Engineer: The target is a bacterial Nudix hydrolase domain-containing protein. Its site combines a strand rich in charged residues with a neighbouring helix and partly hydrophobic loops. How does a 66-residue minibinder satisfy backbone hydrogen bonds, charges and greasy surfaces all at once?

Target sequence: MDLKIKTETEEFHGRTCGIIKQENKFLIMRVNKTSYFHIPGGHIEIGEDSKEAVIREIKEEIGCDVQEANLFVIQENFWIRNNRKCHGIEFYYIIKPKQQLQMIDCEKVEIDKGKEKLLEFKWVTSEELKDIDLRPTNIRDILINGDYLKGLTHIVKK

Starting binder: GEVVVPELLTKAEIRKALEEKFGKDVAELAMAKLNARSKKVRMLRVRAPDKDTGEMVWLTLYVLPQ

Folding the sequences together gives this model.
């Protein structure tokens, strides 16, 4: 069961995300040709911590075994979706894969909860990110600038 | 450059098609995405250099339901 609450007017999301950088490129993804990309990840499930969740999500989405996952951002994120107030608690990890990845672009169509989802996977440089709508945008800006924070940082994004 | 294999393929046939087109390393990564534990995959599409010509090609493969 996902760490998620949804009412008529409000949503809460407990999420974890994994940043994979290899050869000056970042792995990003997009669902169903939306206008924006995001970092691989998903909802934390009840009974797992955010590190367990990110390792699971990277394996499920990418097929990649994880050697290290180092937390560098905890973010409180606030946005509006379909006239609902959304509140996210988001964990961002730097991921070290067990093996160097083949840096190929790919797409797949999955059946998830009875619906087809088109998933796109793309490797991009920090320069290319300047012209890509990667959300949340403050995380995109960190990747563009190359200034990874030393140690854990708490961010509130409104 | 696009190549579409219109037949529904088993996972073994998909691996073979990927290996023949792109080589074993690309095929291994693409198969890992196909084998995600919680969801069935209907279609896999991969862009990589053709192993024989070096030209960038999209290869589209459809998965036999199981």
């Amino acid at each position: 069961m996902d760490l998620k609450i949804k009412t008529e007017t409000e949503e809460f999301h407990g999420r974890t995300c994994g940043i994979i950088k290899q050869e000056n490129k970042f792995l990003i993804m997009r669902v169903n040709k939306t206008s924006y990309f995001h970092i691989p990840g998903g909802h934390i499930e009840i009974g797992e911590d955010s590190k367990e969740a990110v390792i699971r999500e990277i394996k499920e989405e990418i097929g990649c075994d994880v050697q290290e996952a180092n937390l560098f951002v905890i973010q409180e994120n606030f946005w509006i979706r379909n006239n609902r107030k959304c509140h996210g608690i988001e964990f961002y990890y730097i991921i070290k894969p067990k093996q160097q990845l083949q840096m190929i672009d790919c797409e797949k169509v999955e059946i998830d909860k009875g619906k087809e989802k088109l998933l796109e996977f793309k490797w991009v440089t920090s320069e290319e990110l300047k012209d890509i709508d990667l959300r949340p945008t403050n995380i995109r800006d960190i990747l563009i600038n190359g200034d990874y924070l030393k140690g854990l940082t708490h961010i509130v994004k409104k | 450059g696009e190549v579409v294999v219109p037949e529904l393929l088993t996972k073994a046939e998909i691996r073979k098609a990927l290996e023949e087109k792109f080589g074993k390393d690309v095929a291994e990564l693409a198969m890992a995405k196909l084998n995600a534990r919680s969801k069935k995959v209907r279609m896999l599409r991969v862009r990589a250099p053709d192993k024989d010509t070096g030209e960038m090609v999209w290869l589209t493969l459809y998965v036999l339901p199981q």

Analyst: Every structure and binding outcome here is computed, and none is measured. In the starting model, the binder's second strand and the loop before it pair with the target's backbone from Asp105 to Ile111. Its second helix lies against target Gln102, Ile104, Cys106 and Phe121. Each candidate is compared with the parent, the best design so far.

Engineer: True or false: Arg42→Met, in the binder's second strand, would favor binding.

Analyst: False; predicted binding is about the same. Methionine gives up the salt bridge to target Glu116 and leans on Ile111 instead of Val109, but keeps the backbone hydrogen bond to Val109. The salt bridge appears dispensable. The parent stays.

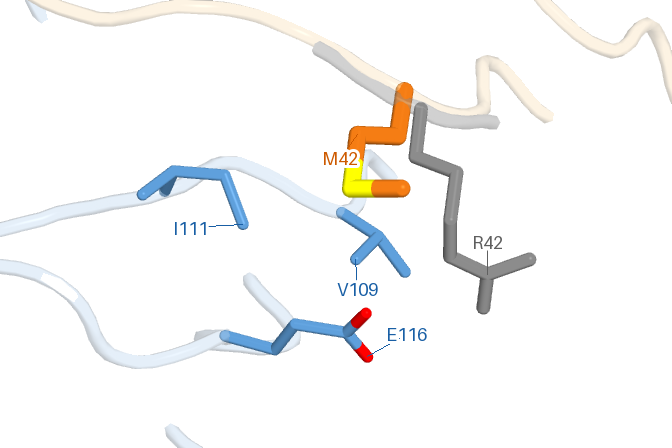
Arg42→Met near target Val109, Ile111 and Glu116, with the old side chain gray, the new one orange and target residues blue. Here and below, any dashes link polar atoms that lie close in one sampled model; the text follows the consensus of the predictions, so the two can differ.

Engineer: Is the Arg15→Ala candidate, altered in the first helix, a better binder?

Analyst: No, it is predicted to be on par. Neither side chain has a steady contact with the target, so the interface has little to lose or gain. Arg15 stays.

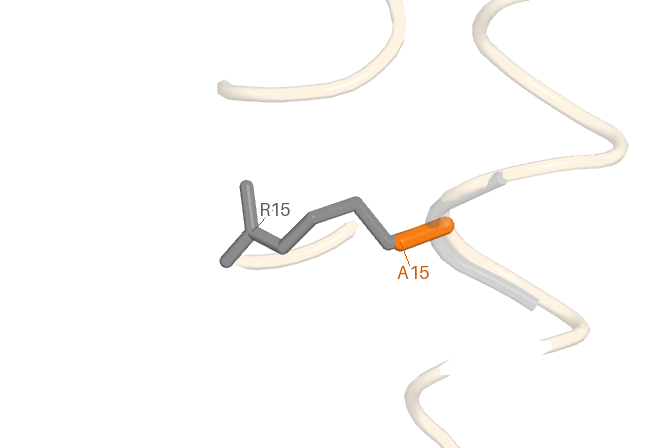
Arg15→Ala, with no target residue close enough to draw.

Engineer: Does Leu44→Arg, in the second strand, leave binding intact?

Analyst: No, predicted binding is severely impaired, and the parent stays. Leu44 only grazes target Glu107 and Lys108, and the candidate has no reliable docked structure. Perhaps a positive charge is unwelcome beside Lys108, or the binder's fold needs a hydrophobic residue here.

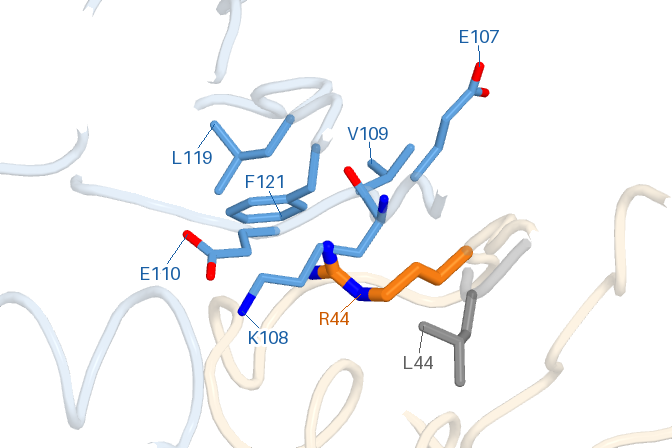
Leu44→Arg laid onto the parent's pose, near target Glu107, Lys108 and Phe121.

Engineer: How does Val26→Ile, in the second helix, affect recognition?

Analyst: Predicted recognition is essentially the same. Both branched hydrophobic side chains rest against target Ile104, and the extra carbon finds no new partner. Val26 stays.

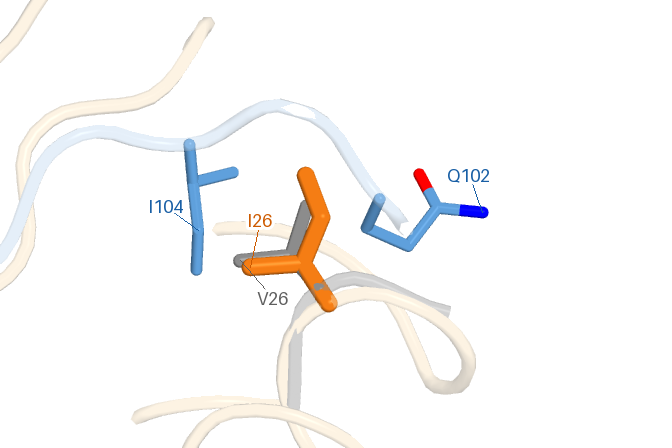
Val26→Ile near target Gln102 and Ile104.

Engineer: True or false: Met43→Tyr, in the second strand, would favor binding.

Analyst: False; it is predicted to disfavor binding strongly, so the parent stays. Met43 lies against target Val109 and hydrogen-bonds to it backbone to backbone. With tyrosine, no dependable arrangement emerges. A rigid ring may fit poorly where flexible methionine can adapt.

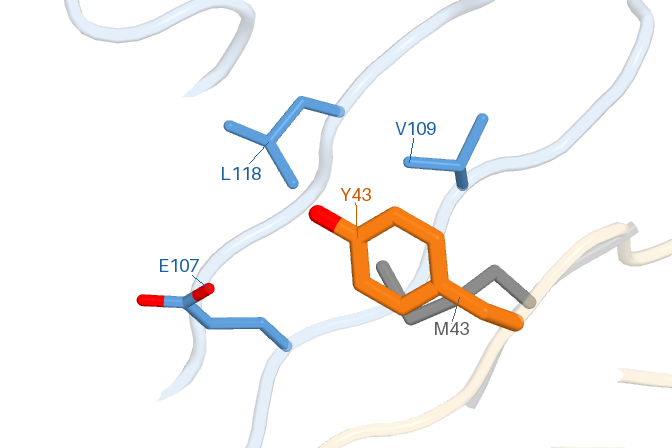
Met43→Tyr near target Glu107, Val109 and Leu118.

Engineer: Is Arg37→Lys + Leu64→Lys, both in binder loops, a better binder?

Analyst: Yes, it is predicted to be better, and it becomes the parent. Arg37's salt bridge to target Glu60 disappears, and neither new lysine has a steady target contact. Elsewhere, binder Lys33 gains a hydrogen bond to the backbone of target Ile62, and binder Arg42 shifts its packing from Val109 to Ile111. The contacts don't clearly explain the gain, and neither substitution can be credited alone.

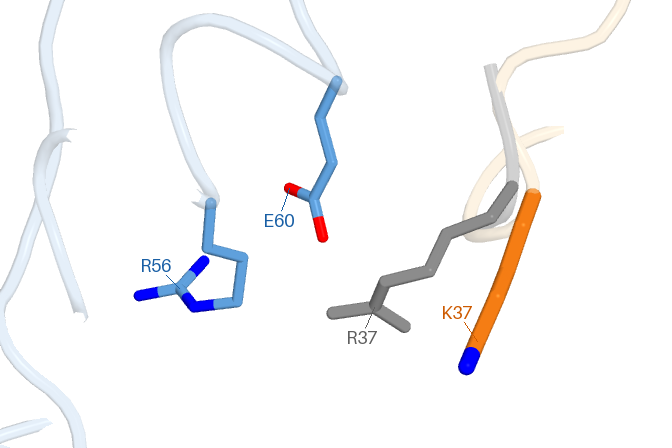
Arg37→Lys near target Arg56 and Glu60.

Engineer: Does Lys39→Arg + Arg47→Leu leave binding intact?

Analyst: Yes, essentially untouched in the prediction. In the binder's loop, Arg39 forms a salt bridge with target Glu110 but loses touch with Asp112. In its strand, Leu47 keeps arginine's contact and backbone hydrogen bond with target Asp105, a bond that needs no charged side chain. The parent stays.

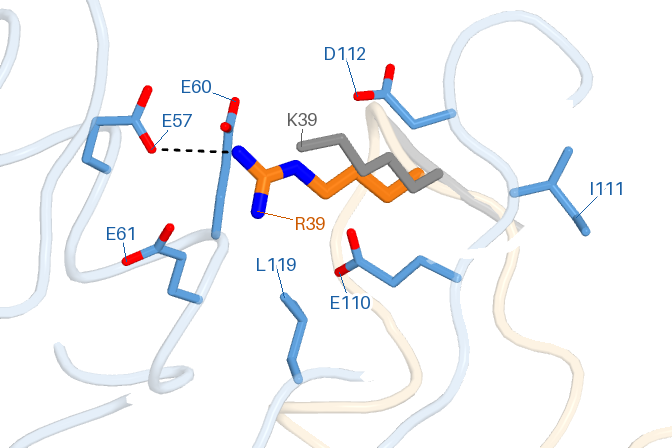
Lys39→Arg near target Glu110, Ile111 and Asp112.

Engineer: What does Lys33→Glu + Val41→Thr do to recognition?

Analyst: Predicted recognition suffers, so the parent stays. In the second helix, Lys33 reaches target Ile62, Cys106 and Phe121; glutamate abandons them for a salt bridge with Lys108. In the loop, Thr41 trades valine's contact with Lys108 for a backbone bond to Ile111. Binder Val26, Ala32 and Ala36 also lose contacts. A short, charged residue may suit that hydrophobic patch poorly, though threonine could share the blame.

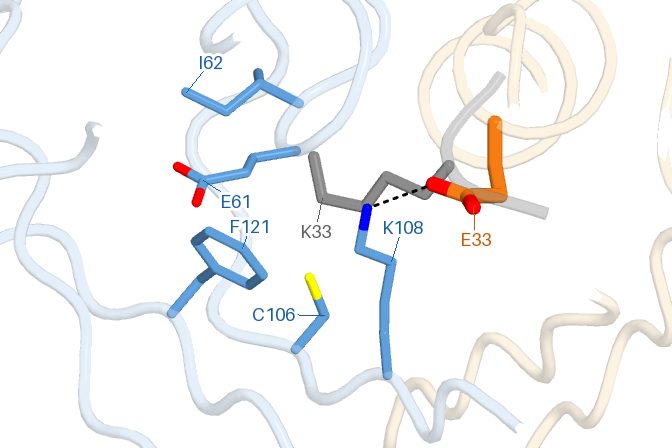
Lys33→Glu near target Ile62, Cys106, Lys108 and Phe121.

Engineer: True or false: Lys40→Glu + Val46→Tyr would favor binding.

Analyst: False; predicted binding is far worse, with no trustworthy complex, and the parent stays. Loop residue Lys40 makes a backbone bond to target Ile111, while strand residue Val46 only skims Ile104, Asp105 and Cys106. Tyrosine might crowd the paired strands, but the two effects cannot be separated.

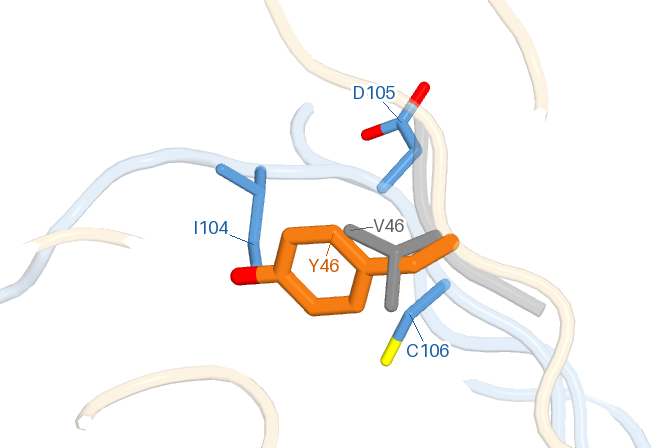
Val46→Tyr laid onto the parent's pose, near target Ile104, Asp105 and Cys106.

Engineer: Is Lys39→Glu + Arg45→Trp a better binder?

Analyst: No, it is predicted to be poorer, and it docks differently. Glu39 loses lysine's contacts with target Glu110 and Asp112, plausibly through repulsion. Strand residue Arg45 has a backbone bond and salt bridge to target Glu107, whereas Trp45 pairs with Val109 and Ile111 and touches Glu60, Lys108 and Glu110. Either substitution could drive that slip along the strand. The parent stays.

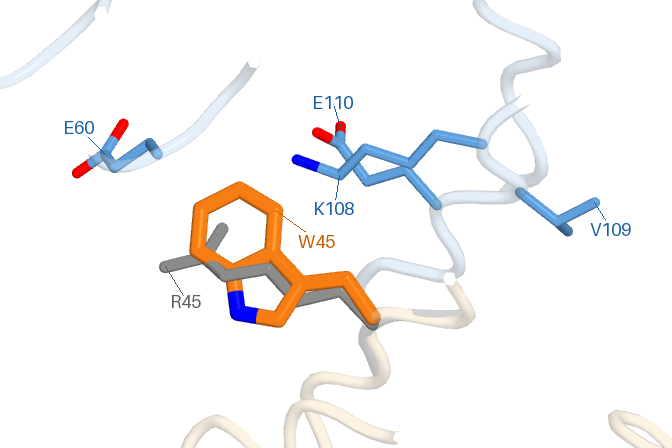
Arg45→Trp, with the parent laid onto the new pose, near target Glu60, Lys108, Val109 and Glu110.

Engineer: Does Leu29→Thr, in the second helix, leave binding intact?

Analyst: Yes, and predicted binding improves greatly, making this the parent. Threonine keeps leucine's contacts with target Gln102 and Ile104 and adds a hydrogen bond to the Gln102 backbone. Binder Arg42 and Met43 gain contacts with target Val109 and Lys108 respectively, while binder Lys33 loses its bond to Ile62. The smaller side chain may let the helix seat better, or the new bond may help.

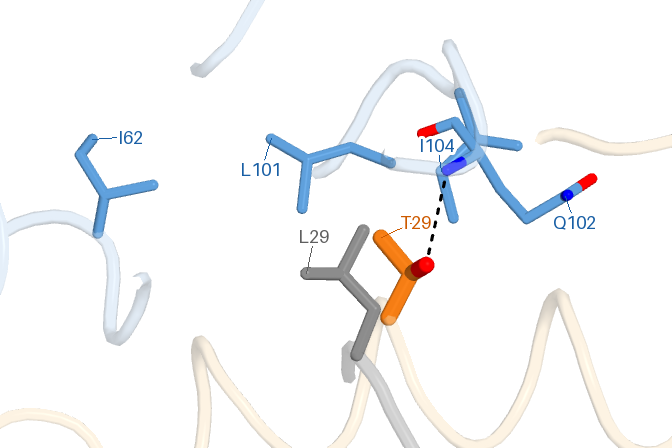
Leu29→Thr near target Ile62, Leu101, Gln102 and Ile104.

Engineer: How does Leu44→Phe affect recognition?

Analyst: It looks essentially the same in the prediction, and the parent stays. The ring settles against target Cys106 and Lys108, making more contact than leucine. Binder Lys37, which has a salt bridge to target Glu60 in this parent, exchanges it for a backbone bond. Since phenylalanine is tolerated, arginine's trouble here is probably charge rather than size.

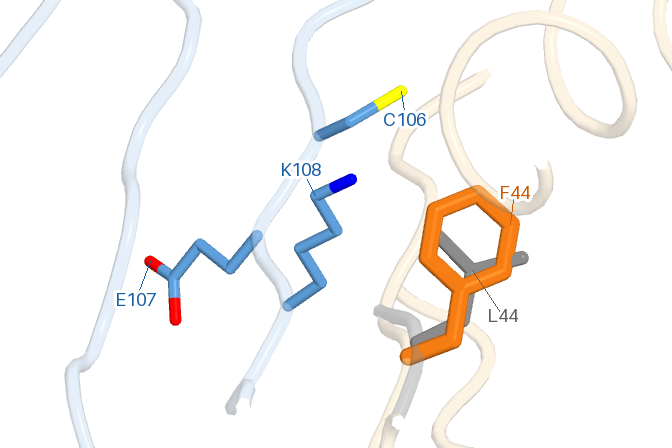
Leu44→Phe near target Cys106, Glu107 and Lys108.

Engineer: True or false: Thr29→Pro + Lys40→Met would favor binding.

Analyst: False; it is predicted to disfavor binding heavily. Pro29 loses the hydrogen bond to target Gln102 and the contact with Ile104, and binder Asp25 lets go of Gln102. Met40 keeps its backbone bond to target Ile111 and adds packing there. Proline, which distorts helices, is the likelier cause, though it isn't isolated. The parent stays.

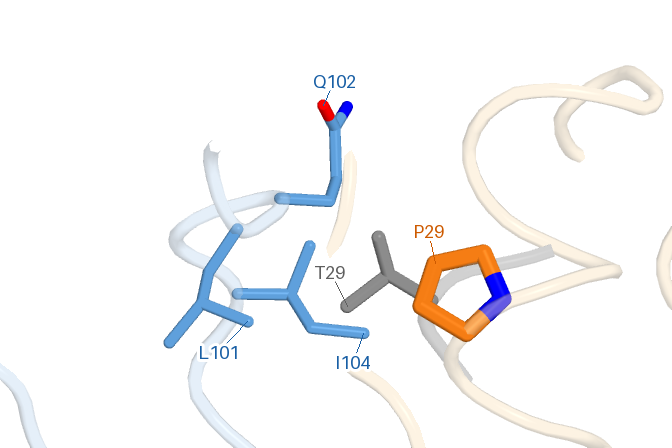
Thr29→Pro near target Leu101, Gln102 and Ile104.

Engineer: Is the Lys33→Met candidate a better binder?

Analyst: Yes, it is predicted to be better, and it becomes the parent. Methionine keeps the contacts with target Cys106 and Phe121 and the backbone hydrogen bond to Lys108. Binder Ala36 takes over the contact with target Ile62, and binder Lys37 swaps its Glu60 salt bridge for a backbone bond. Methionine offers similar reach without a charge to bury, which probably suits this patch and fits the poorer result of the candidate carrying glutamate.

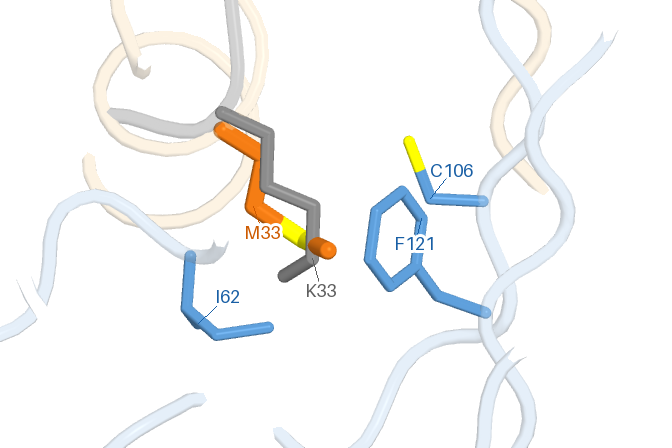
Lys33→Met near target Ile62, Cys106 and Phe121.

Engineer: Does Lys40→Asp leave binding intact?

Analyst: Yes, predicted binding hardly moves. Aspartate keeps the backbone bond to target Ile111 and also touches that residue, while binder Val41 and Arg42 lose some packing. Tolerating a charge reversal suggests that position 40 works mainly through its backbone, and casts more suspicion on Val46→Tyr in the earlier pair. The parent stays.

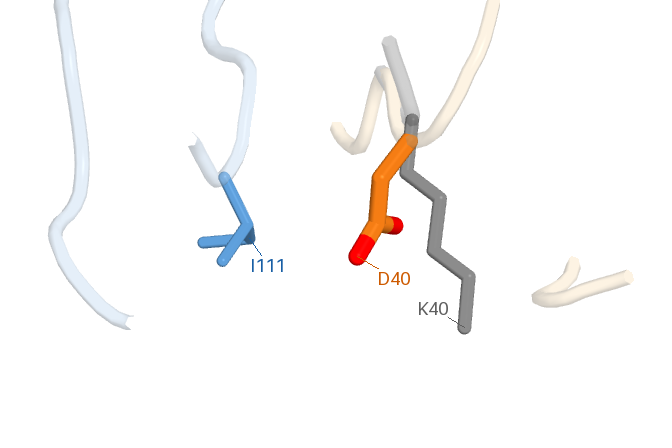
Lys40→Asp near target Ile111.

Engineer: What does Ala30→Leu + Ala32→Gly, both in the second helix, do to recognition?

Analyst: Predicted recognition suffers, and the parent stays. Ala30 just brushes target Ile104, whereas leucine reaches Cys106. Gly32, like alanine, scarcely meets target Ile62 and Gly63. Binder Met33 gains contacts, but Thr29 loses its hydrogen bond to target Gln102, and Val26 and Ala36 lose packing. Leucine may displace the helix, or glycine may loosen it.

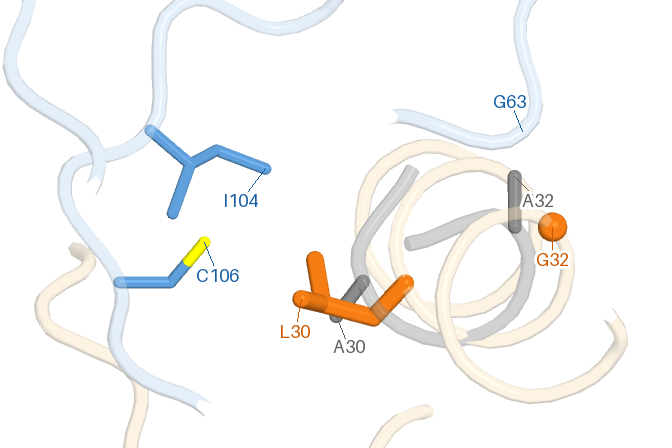
Ala30→Leu + Ala32→Gly near target Gly63, Ile104 and Cys106.

Engineer: True or false: Leu44→Phe + Ala48→Arg, both in the second strand, would favor binding.

Analyst: False; predicted binding is about unchanged. Phe44 again meets target Cys106 and Lys108. Ala48 is only loosely near target Ile104, while arginine rests against it and hydrogen-bonds to Gln102 and the Met103 backbone. The added contacts bring no clear gain, perhaps because fixing a flexible side chain has its own cost. The parent stays.

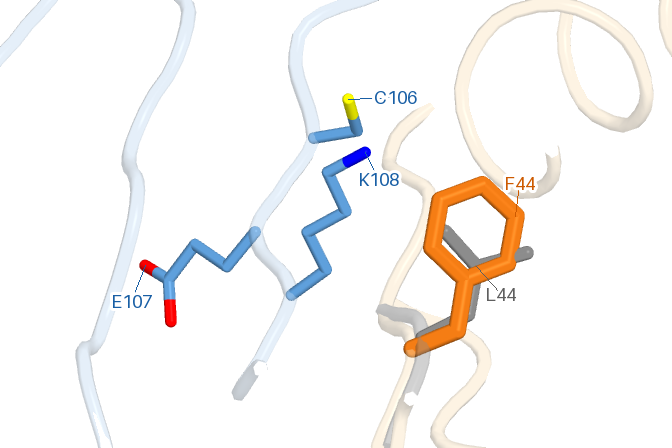
Leu44→Phe near target Cys106, Glu107 and Lys108.

Engineer: Is the Arg42→Lys candidate a better binder?

Analyst: No, the prediction puts them on par. Lysine, also long and positive, reproduces the backbone bond to target Val109, the packing against Val109, Ile111 and Glu116, and the Glu116 salt bridge. Arg42 stays.

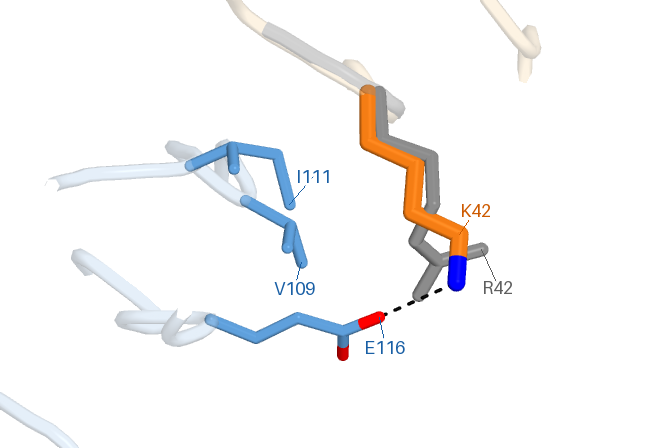
Arg42→Lys near target Val109, Ile111 and Glu116.

Engineer: Does Thr29→Ala + Arg42→Lys leave binding intact?

Analyst: Yes, predicted binding is essentially untouched, and the parent stays. Lys42 again mirrors arginine. Ala29 still touches target Gln102 but loses the hydrogen bond and the Ile104 contact. Since Arg42→Lys alone changes little, that bond appears dispensable, and threonine's advantage over leucine more likely comes from its smaller size.

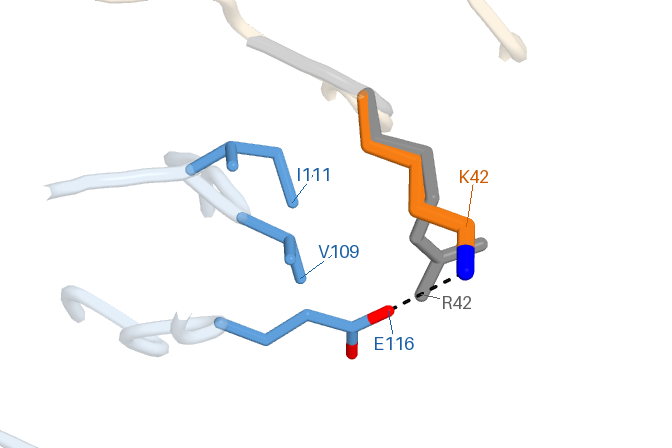
Arg42→Lys, in the candidate also carrying Thr29→Ala, near target Val109, Ile111 and Glu116.

Engineer: Which design is best overall?

Analyst: The one carrying Leu29→Thr + Lys33→Met + Arg37→Lys + Leu64→Lys. It is predicted to bind far better than the start, with a confidently modelled interface.

Final binder: GEVVVPELLTKAEIRKALEEKFGKDVAETAMAMLNAKSKKVRMLRVRAPDKDTGEMVWLTLYVKPQ

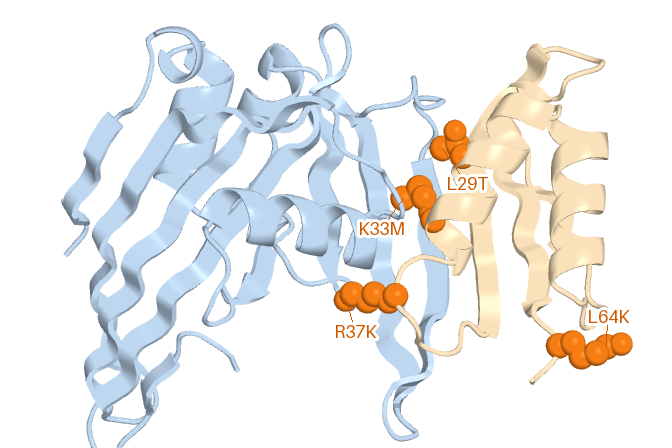
The final complex, with the target pale blue, the binder pale orange and side chains that differ from the start as orange spheres.

Engineer: What does this target want from a binder?

Analyst: The predictions favor a paired strand backed by a closely seated helix. Binder positions 40, 42, 43, 45 and 47 supply backbone bonds to target Ile111, Val109, Glu107 and Asp105. Side chains can vary at 40, 42 and 47, but the predictions favor keeping flexible methionine at 43 and a hydrophobic residue at 44. Positive residues at 39 and 45 complement the target's acids, though their individual worth is unresolved.

On the helix, they favor valine or isoleucine at 26 against target Ile104, a small residue such as threonine or alanine at 29 beside Gln102, and long, uncharged methionine at 33 against Cys106 and Phe121. Lysines at 37 and 64 are favored as a pair, for unclear reasons.

They disfavor tyrosine at 43 and arginine at 44. With less certainty, because these come in pairs, they disfavor proline at 29, leucine at 30 with glycine at 32, glutamate at 33 with threonine at 41, glutamate at 39 with tryptophan at 45, and tyrosine at 46. Extra contacts alone do not reliably improve predicted binding here; fitting the side chain's size and charge to its surroundings appears to matter more.